Sequence swaps in a minibinder against THEM4

The target is the acyl-coenzyme A thioesterase THEM4 from Actinomycetes.

Target sequence: MTVHRLTGTTHRETHCFVCSPTNESGLRIPFDYDDVAKVVHARFSFGENQSGAPTFVHGGIALAVLNEAMAWAVVSETGDFAVAASMTTDFRRPLRIGSGYSVRGTVLSRDAGQVRAEATIADDSARACAHAEAWFRVLSAATAQRLKARVARP

Starting binder sequence: MDRFELAFRKNKDLEEEPYIFDTFDDLYRFAKDRGVPQERLETMSLLYRHGVNFINLKDYGEVEVQ

Structure prediction before any mutation:
Amino acid sequence: MTVHRLTGTTHRETHCFVCSPTNESGLRIPFDYDDVAKVVHARFSFGENQSGAPTFVHGGIALAVLNEAMAWAVVSETGDFAVAASMTTDFRRPLRIGSGYSVRGTVLSRDAGQVRAEATIADDSARACAHAEAWFRVLSAATAQRLKARVARP
Amino acid sequence: MDRFELAFRKNKDLEEEPYIFDTFDDLYRFAKDRGVPQERLETMSLLYRHGVNFINLKDYGEVEVQ
């Protein structure tokens, strides 16, 4: 199988705001990883609880989704925990409450413990709505354990 | 009950059939016996405990949790 669901629902606790299936206050977005294409993908739609201006999704929510897709791409490609070091985002089209969207995330380059990634949110017509690039630092097992293994998904 | 599939790579070549384990401990011991470095085993353990279902073992393959 070439497409993998990245989070499960059984026997393990997670509290990630974006992807945890058990965080009742979170977005609960399931992310998938295609190990042939090397792409993280998710689909989502938001309600009024994620609004910014009336009828629009808050830009910070879009930012969280972009970051999560990139973080999952880095974890899937490297096999390591990672923390975001910096991120830039371009907002091109507003996201609307009730509309369907997808996000794709990929690793662009790797150099030692530094990983550059990108992600794009697109609407159902495949138009780019938001795009981000970020630098991540991968963590050793010892460092990740010291941080209580909370993946830094900025 | 989680079920673990290991697609094991030896000398860069992926073995034809995945290995199946009913417990994380059996997966861990198998990977250790097959020469997966301690650093990878520790990272695998940490990722599994934090709900990650696809675990890249780098040169040694991948684990999928089901």
């Amino acid at each position: 199988m070439t497409v993998h669901r990245l989070t499960g629902t059984t026997h393990r606790e997670t509290h990630c705001f974006v992807c945890s299936p058990t965080n009742e206050s979170g977005l609960r977005i399931p992310f998938d990883y295609d190990d042939v294409a090397k792409v993280v993908h998710a689909r989502f739609s938001f309600g009024e609880n994620q609004s910014g201006a009336p009828t629009f999704v808050h830009g910070g929510i879009a930012l969280a989704v972009l970051n999560e897709a990139m973080a999952w791409a880095v974890v899937s490609e490297t096999g390591d925990f990672a923390v975001a070091a910096s991120m830039t985002t371009d907002f091109r089209r507003p996201l609307r409450i009730g509309s369907g969207y997808s996000v794709r995330g990929t690793v662009l380059s790797r150099d030692a413990g530094q990983v550059r990634a990108e992600a794009t949110i697109a609407d159902d017509s495949a138009r780019a709505c938001a795009h981000a690039e970020a630098w991540f630092r991968v963590l050793s097992a010892a460092t990740a354990q010291r941080l209580k293994a909370r993946v830094a998904r900025p | 009950m989680d079920r673990f599939e290991l697609a094991f790579r030896k000398n860069k070549d992926l073995e034809e059939e995945p290995y199946i384990f009913d417990t994380f401990d059996d997966l861990y011991r198998f990977a250790k016996d097959r020469g997966v470095p301690q650093e990878r085993l520790e990272t695998m353990s940490l990722l599994y405990r934090h709900g990650v279902n696809f675990i890249n073992l780098k040169d040694y393959g991948e684990v999928e949790v089901q």

All structures here are computed, and the effect of each swap is inferred from those predictions rather than measured.

1. The first design is R40E+L46I+L47E+F54H. Binder R40 pairs with target D80, L46 and L47 lie against target F81, and F54 rests on target H4 and Y33. The set is predicted to be strongly deleterious. No reliable pose emerges, so the new contacts are unknown. Placing acids near D80 and the F81 ring may be costly, but the starting sequence remains the parent sequence without any one swap being implicated.

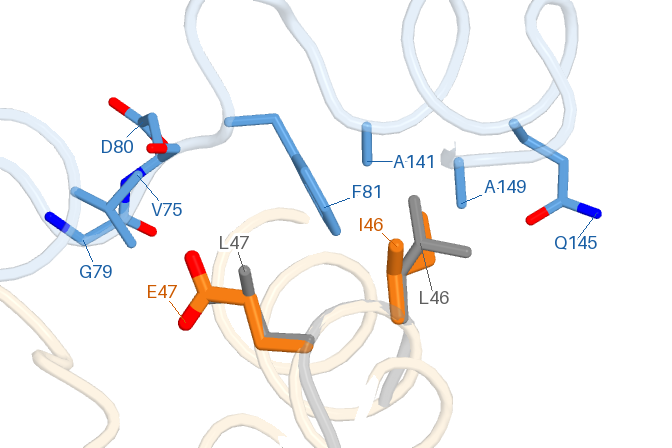
L46I and L47E laid onto the parent's pose near target D80, F81 and Q145, with old side chains gray, new ones orange and target residues blue. These views use one predicted model apiece and draw its polar contacts as dashes; the text follows the consensus of the predictions, so the two can differ.

2. In M1T+E39H+G51F+F54I, binder M1 has no stable partner, E39 sits near the like-charged target D80, G51 grazes the target's L6–T14 loop, and F54 covers target H4 and Y33. These swaps are predicted to destabilize the complex severely and are dropped. The binder cannot be placed with confidence. Crowding at position 51 and loss of the ring at 54 are possible causes.

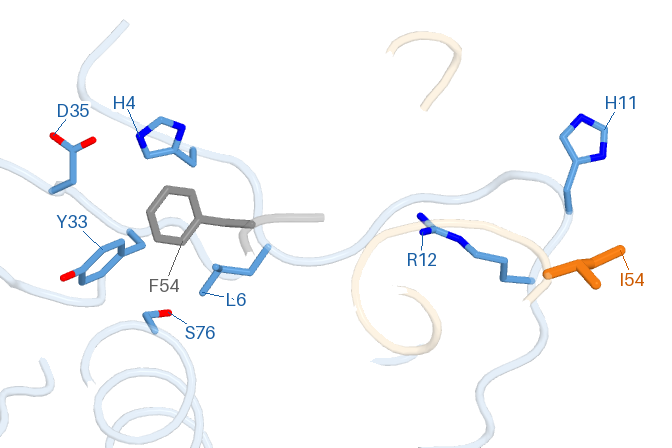
F54I laid onto the parent's pose beside target H4, L6 and Y33.

3. D2Y+L47F+N56Y puts aromatic rings at three binder sites. D2 hydrogen-bonds to target T10, L47 touches target F81, and N56 hydrogen-bonds to the target backbone at S76 and E77. Binding is predicted to weaken greatly, and the parent stays. With no dependable pose, one can only suspect that the rings are too bulky or forfeit useful polar bonds.

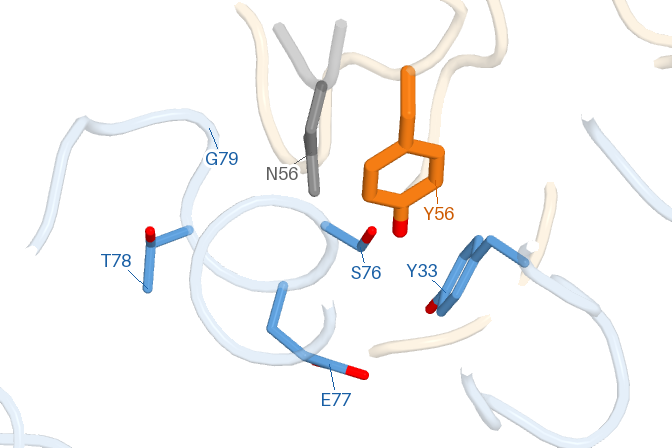
N56Y with target S76, E77, T78 and G79.

4. Next comes L46G+L47I+G51N+E64K. Binder L46 fills a patch formed by target F81, A144, Q145 and A149, with L47 alongside on F81. G51 skims the target loop, and E64 hydrogen-bonds to target H4. The design is predicted to be highly deleterious and is set aside. N51 gains bonds to the target backbone at G8 and T9, and I47 keeps F81, but G46 hardly reaches its patch and K64 loses the bond to H4. The lost packing and bond may outweigh the gains.

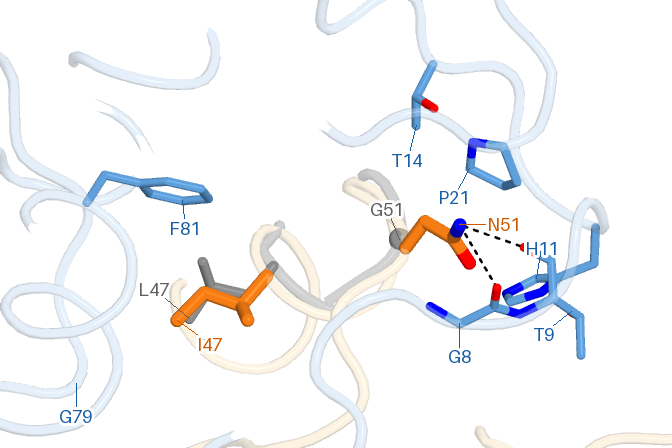
G51N and L47I with target G8, T9, T14 and F81.

5. H50S is tested alone. Binder H50 lies against target A149 and hydrogen-bonds to its backbone. The swap is predicted to be neutral, leaving the parent unchanged. S50 gives up A149 and touches target F81, which suggests that the histidine's contacts are replaceable.

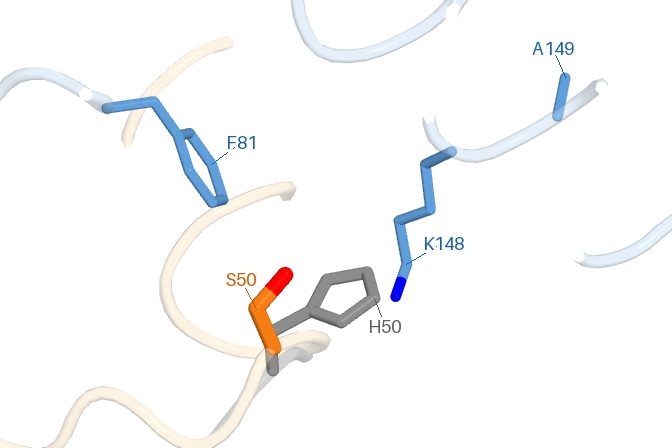
H50S with target F81, K148 and A149.

6. D2E+R40E+E42Q+Y48L alters the binder's D2 bond to target T10, R40 salt bridge to target D80, slight E42 contact with target A141, and Y48 packing on target R12. A large destabilization of the complex is predicted, so none is kept. E2 only brushes target H11, Q42 changes little, and L48 retains just a backbone bond to R12. E40 now faces D80 with the same charge, and turning attraction into repulsion is a plausible part of the loss.

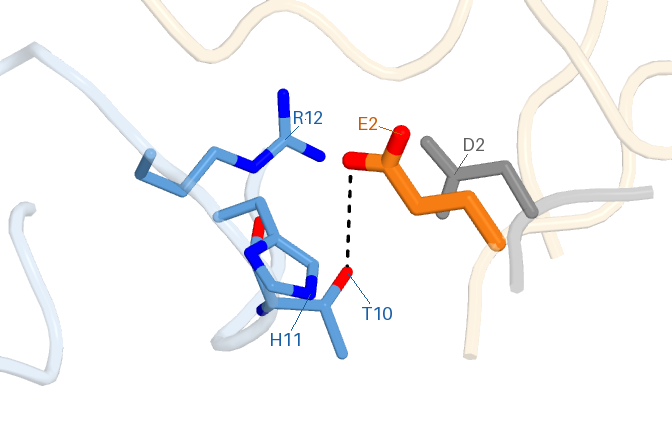
D2E with target T10, H11 and R12.

7. E64D shortens by one methylene a binder acid that lies against target H4 and hydrogen-bonds to it. This is predicted to strengthen binding, and the design becomes the parent sequence. D64 keeps both contacts, while binder D2 and V52 gain a salt bridge and a backbone bond, respectively, to target R12. The shorter acid may seat the binder a little differently, though its own contacts do not explain the gain.

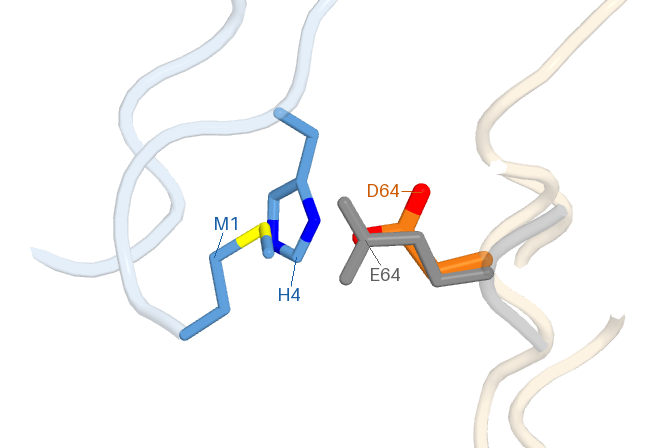
E64D with target M1 and H4.

8. The next design is L47M+F54Y+Q66I. Binder L47 touches target F81, F54 rests on target H4, Y33 and S76, and Q66 grazes target M1. The combination is predicted to be beneficial, and all three swaps are carried forward. M47 spans target D80 and F81, Y54 adds target L6, and I66 has no lasting contact. A flexible methionine and a slightly larger ring probably cover more surface, but their contributions are not separated.

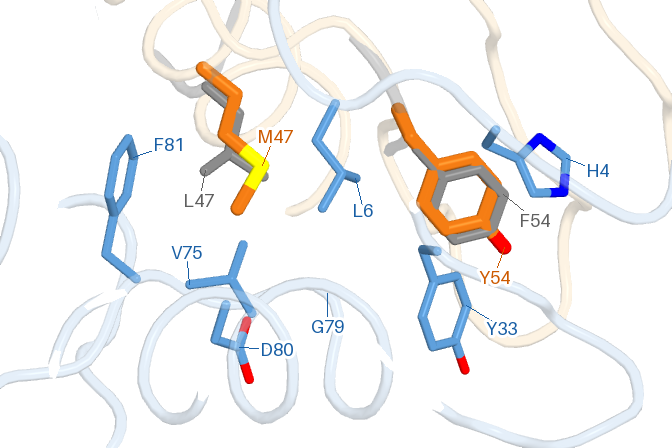
F54Y and L47M with target H4, L6, Y33, D80 and F81.

9. In D2T+R40D+M47I+E62T, binder D2 engages target T9, H11 and R12, R40 bonds to target G79 and D80, M47 covers D80 and F81, and E62 sits near the like-charged target D35. Predicted binding weakens sharply, and the parent is retained. T2 merely grazes target T10, D40 and T62 have no steady partners, and I47 shifts from F81 to G79. Losing two salt bridges likely outweighs any relief from repulsion at D35.

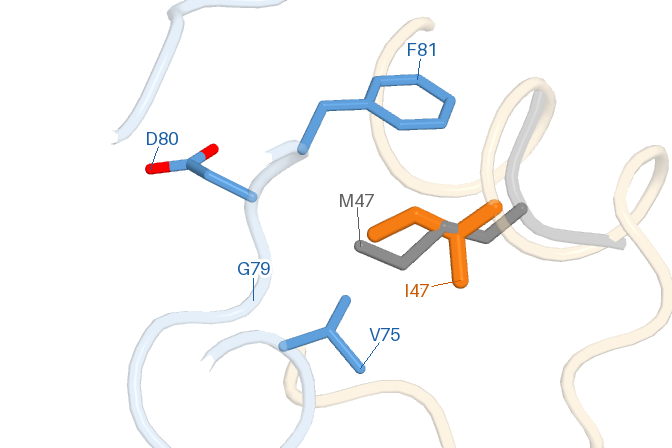
M47I with target G79, D80 and F81.

10. D2E+Y54A+D64K changes the binder's D2 contacts with target T9, H11 and R12, the Y54 ring on target H4, L6, Y33 and S76, and D64 on target M1 and H4. The swaps are predicted to destabilize the complex and are not adopted. E2 keeps only the R12 salt bridge, and K64 holds H4 but loses M1. A54 is too small to do more than brush H4 and L6, so the uncovered patch is a likely contributor.

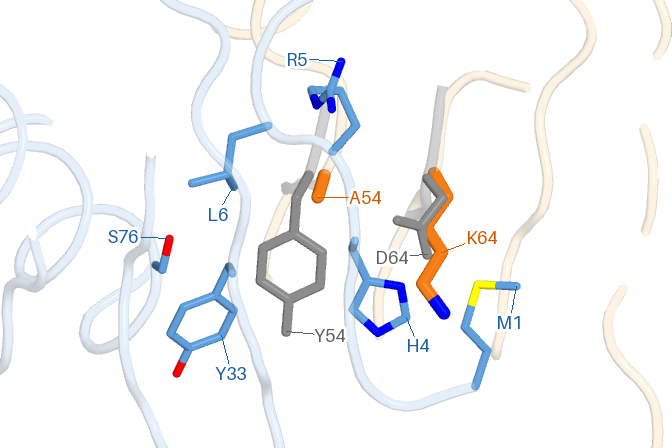
Y54A and D64K with target M1, H4, L6 and Y33.

11. For Y48S+R49F+Y54H+E62D, the old binder contacts are Y48 with target R12, R49 with target Q145, Y54 with the target's H4/Y33 patch, and E62 near target D35. The prediction is deleterious, so the parent stands. S48 bonds to target H11, F49 loses the Q145 bond, and D62 has no regular partner. H54 hydrogen-bonds to H4 and touches L6 but misses Y33 and S76. New polar bonds may not repay the lost aromatic packing.

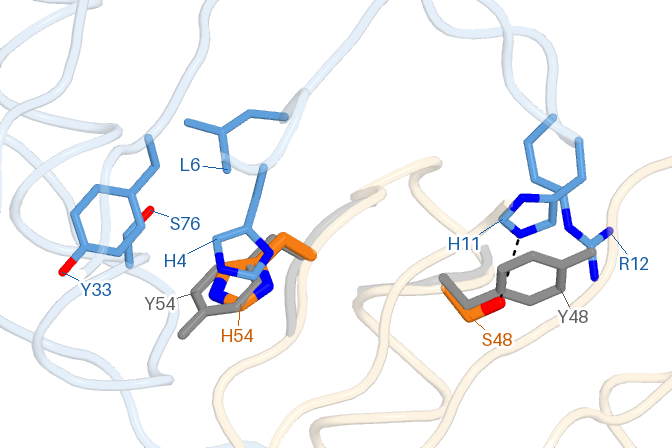
Y54H and Y48S with target H4, H11, R12 and Y33.

12. R40K+L46E+K58R exchanges the two binder bases that pair with target D80 and replaces L46, which lies on target F81, A144, Q145 and K148. The design is predicted to weaken binding and is discarded. K40 and R58 both keep the D80 salt bridge, although R58 also approaches the like-charged target R110. E46 keeps F81 and pairs with K148 but loses A144 and Q145. This partly nonpolar site probably suits leucine better than an acid.

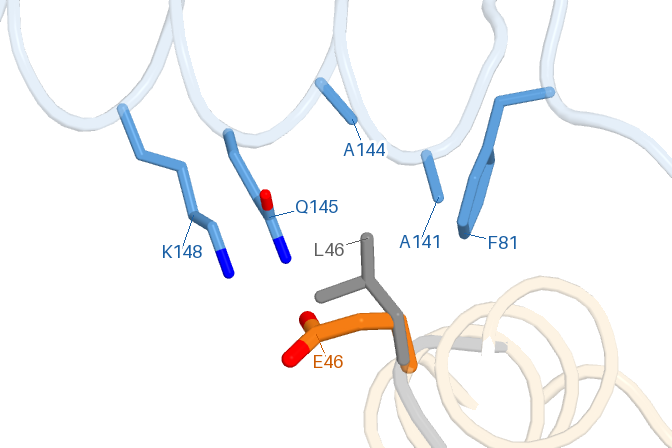
L46E with target F81, A144, Q145 and K148.

13. In E15P+H50W+N53S+E62Y, binder E15 has no steady contact, H50 touches target K148, N53 engages target L6, T7 and R12, and E62 lies near target D35. Together the swaps are predicted to stabilize the complex, giving a new parent sequence. W50 reaches target T14, F81 and K148, S53 hydrogen-bonds along the target backbone from R5 to G8, and Y62 rests on target H4. P15 stays out of contact. Binder R49 gains a salt bridge to target E13 as Y48 leaves R12. Wider aromatic coverage and removal of the acid near D35 may both help, but no swap can be credited alone.

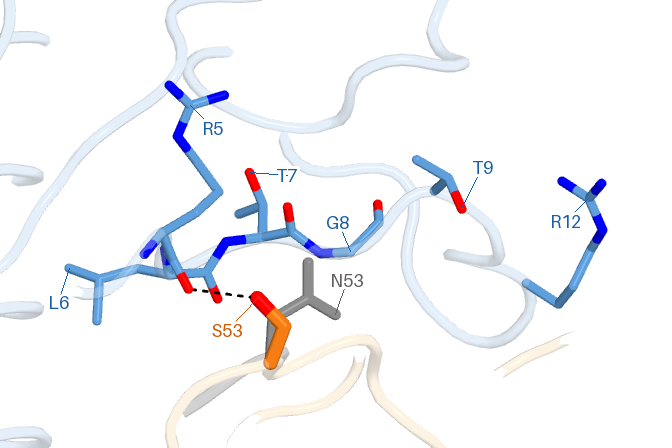
N53S with target R5, L6, T7 and G8.

14. R40G+M47Y+Y54F+K58R follows. Binder R40 and K58 pair with target D80, M47 covers D80 and F81, and Y54 occupies the target's H4/Y33 patch. The set is predicted to be strongly deleterious and is not carried forward. F54 keeps the tyrosine's contacts, R58 keeps its salt bridge, and Y47 bonds to the target backbone at D80 and F81. G40 makes no stable contact, and binder W50 leaves target T14. The missing arginine and the bulk at 47 are the likelier causes.

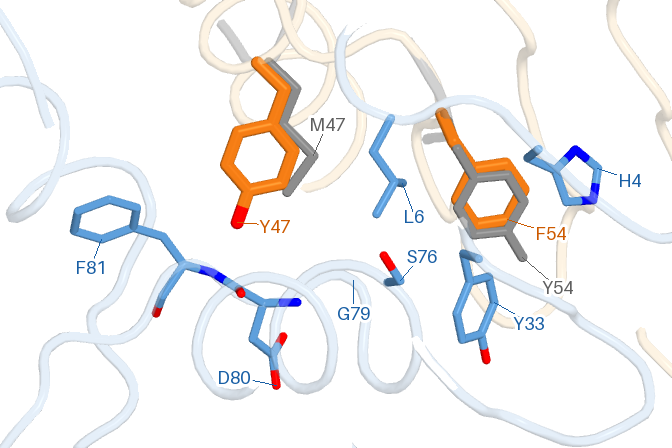
Y54F and M47Y with target H4, Y33, D80 and F81.

15. R49E+S53A+D64N replaces the binder's R49 salt bridge to target E13, S53 hydroxyl along target R5–G8, and D64 acid on target H4. The predicted effect is neutral, and the parent is kept. E49 lies near the like-charged E13 but pairs with target K148. A53 retains the backbone bond to target L6 and packs against L6 and T7, while N64 still bonds to H4. Substitute contacts appear to compensate, even though binder W50 loses target T14.

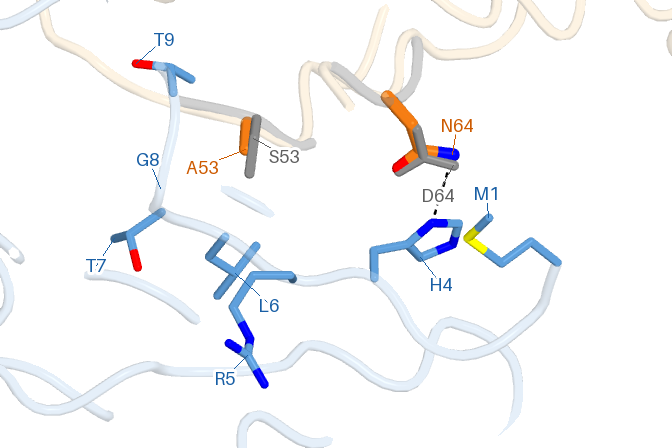
S53A and D64N with target H4, R5, L6 and T7.

16. In E42V+M47Y+G51Y+D64N, binder E42 grazes target A141, M47 covers target D80 and F81, G51 shares a backbone bond with target G8, and D64 bonds to target H4. The complex is predicted to be greatly destabilized, and the swaps are rejected. V42 remains peripheral and N64 keeps its bond. Y47 reaches target V75, G79 and F81, and Y51 adds target R12, but binder S53 loses its side-chain bonds to target R5 and L6. The two rings may push the binder out of register despite their added contacts.

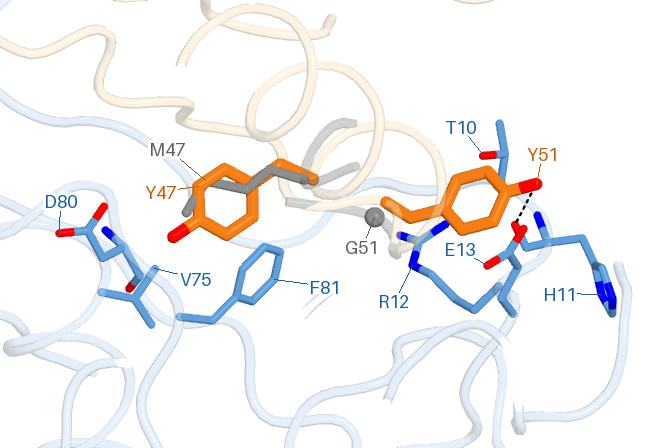
G51Y and M47Y with target R12, V75, D80 and F81.

The best sequence overall is design 13, which carries E15P+L47M+H50W+N53S+F54Y+E62Y+E64D+Q66I. It has a confidently modelled interface and is predicted to bind far better than the starting sequence.

Final binder sequence: MDRFELAFRKNKDLPEEPYIFDTFDDLYRFAKDRGVPQERLETMSLMYRWGVSYINLKDYGYVDVI

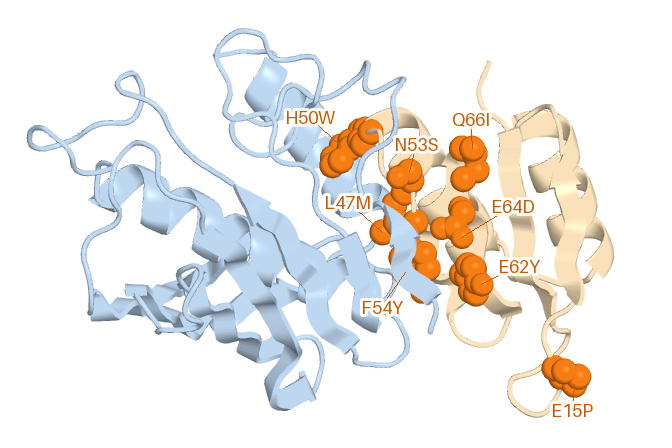
The final complex, with the target pale blue, the binder pale orange and side chains that differ from the start as orange spheres.

The predictions favor positive charge at binder positions 40 and 58, facing target D80. Every design with an acid or glycine at 40 fares far worse, though always alongside other swaps. Around target F81, they favor leucine at 46, flexible methionine at 47 and room for tryptophan at 50. Around target H4 and Y33, they favor a six-membered aromatic ring at 54, tyrosine at 62 and a short polar residue at 64, where E64D is the only gain isolated to one swap.

Along the target's R5–G8 loop, the favored binder residues are small: glycine at 51 and serine or alanine at 53, which preserve backbone pairing. The best design also retains D2 at target T10, V52 on target W72 and N56 against the target backbone at S76 and E77, while position 49 appears to accept either charge. The predictions, mostly from combined swaps, argue against an acid at 40, shrinking or charging L46, losing the ring at 54, and placing bulky aromatics at 47, 51 or 56.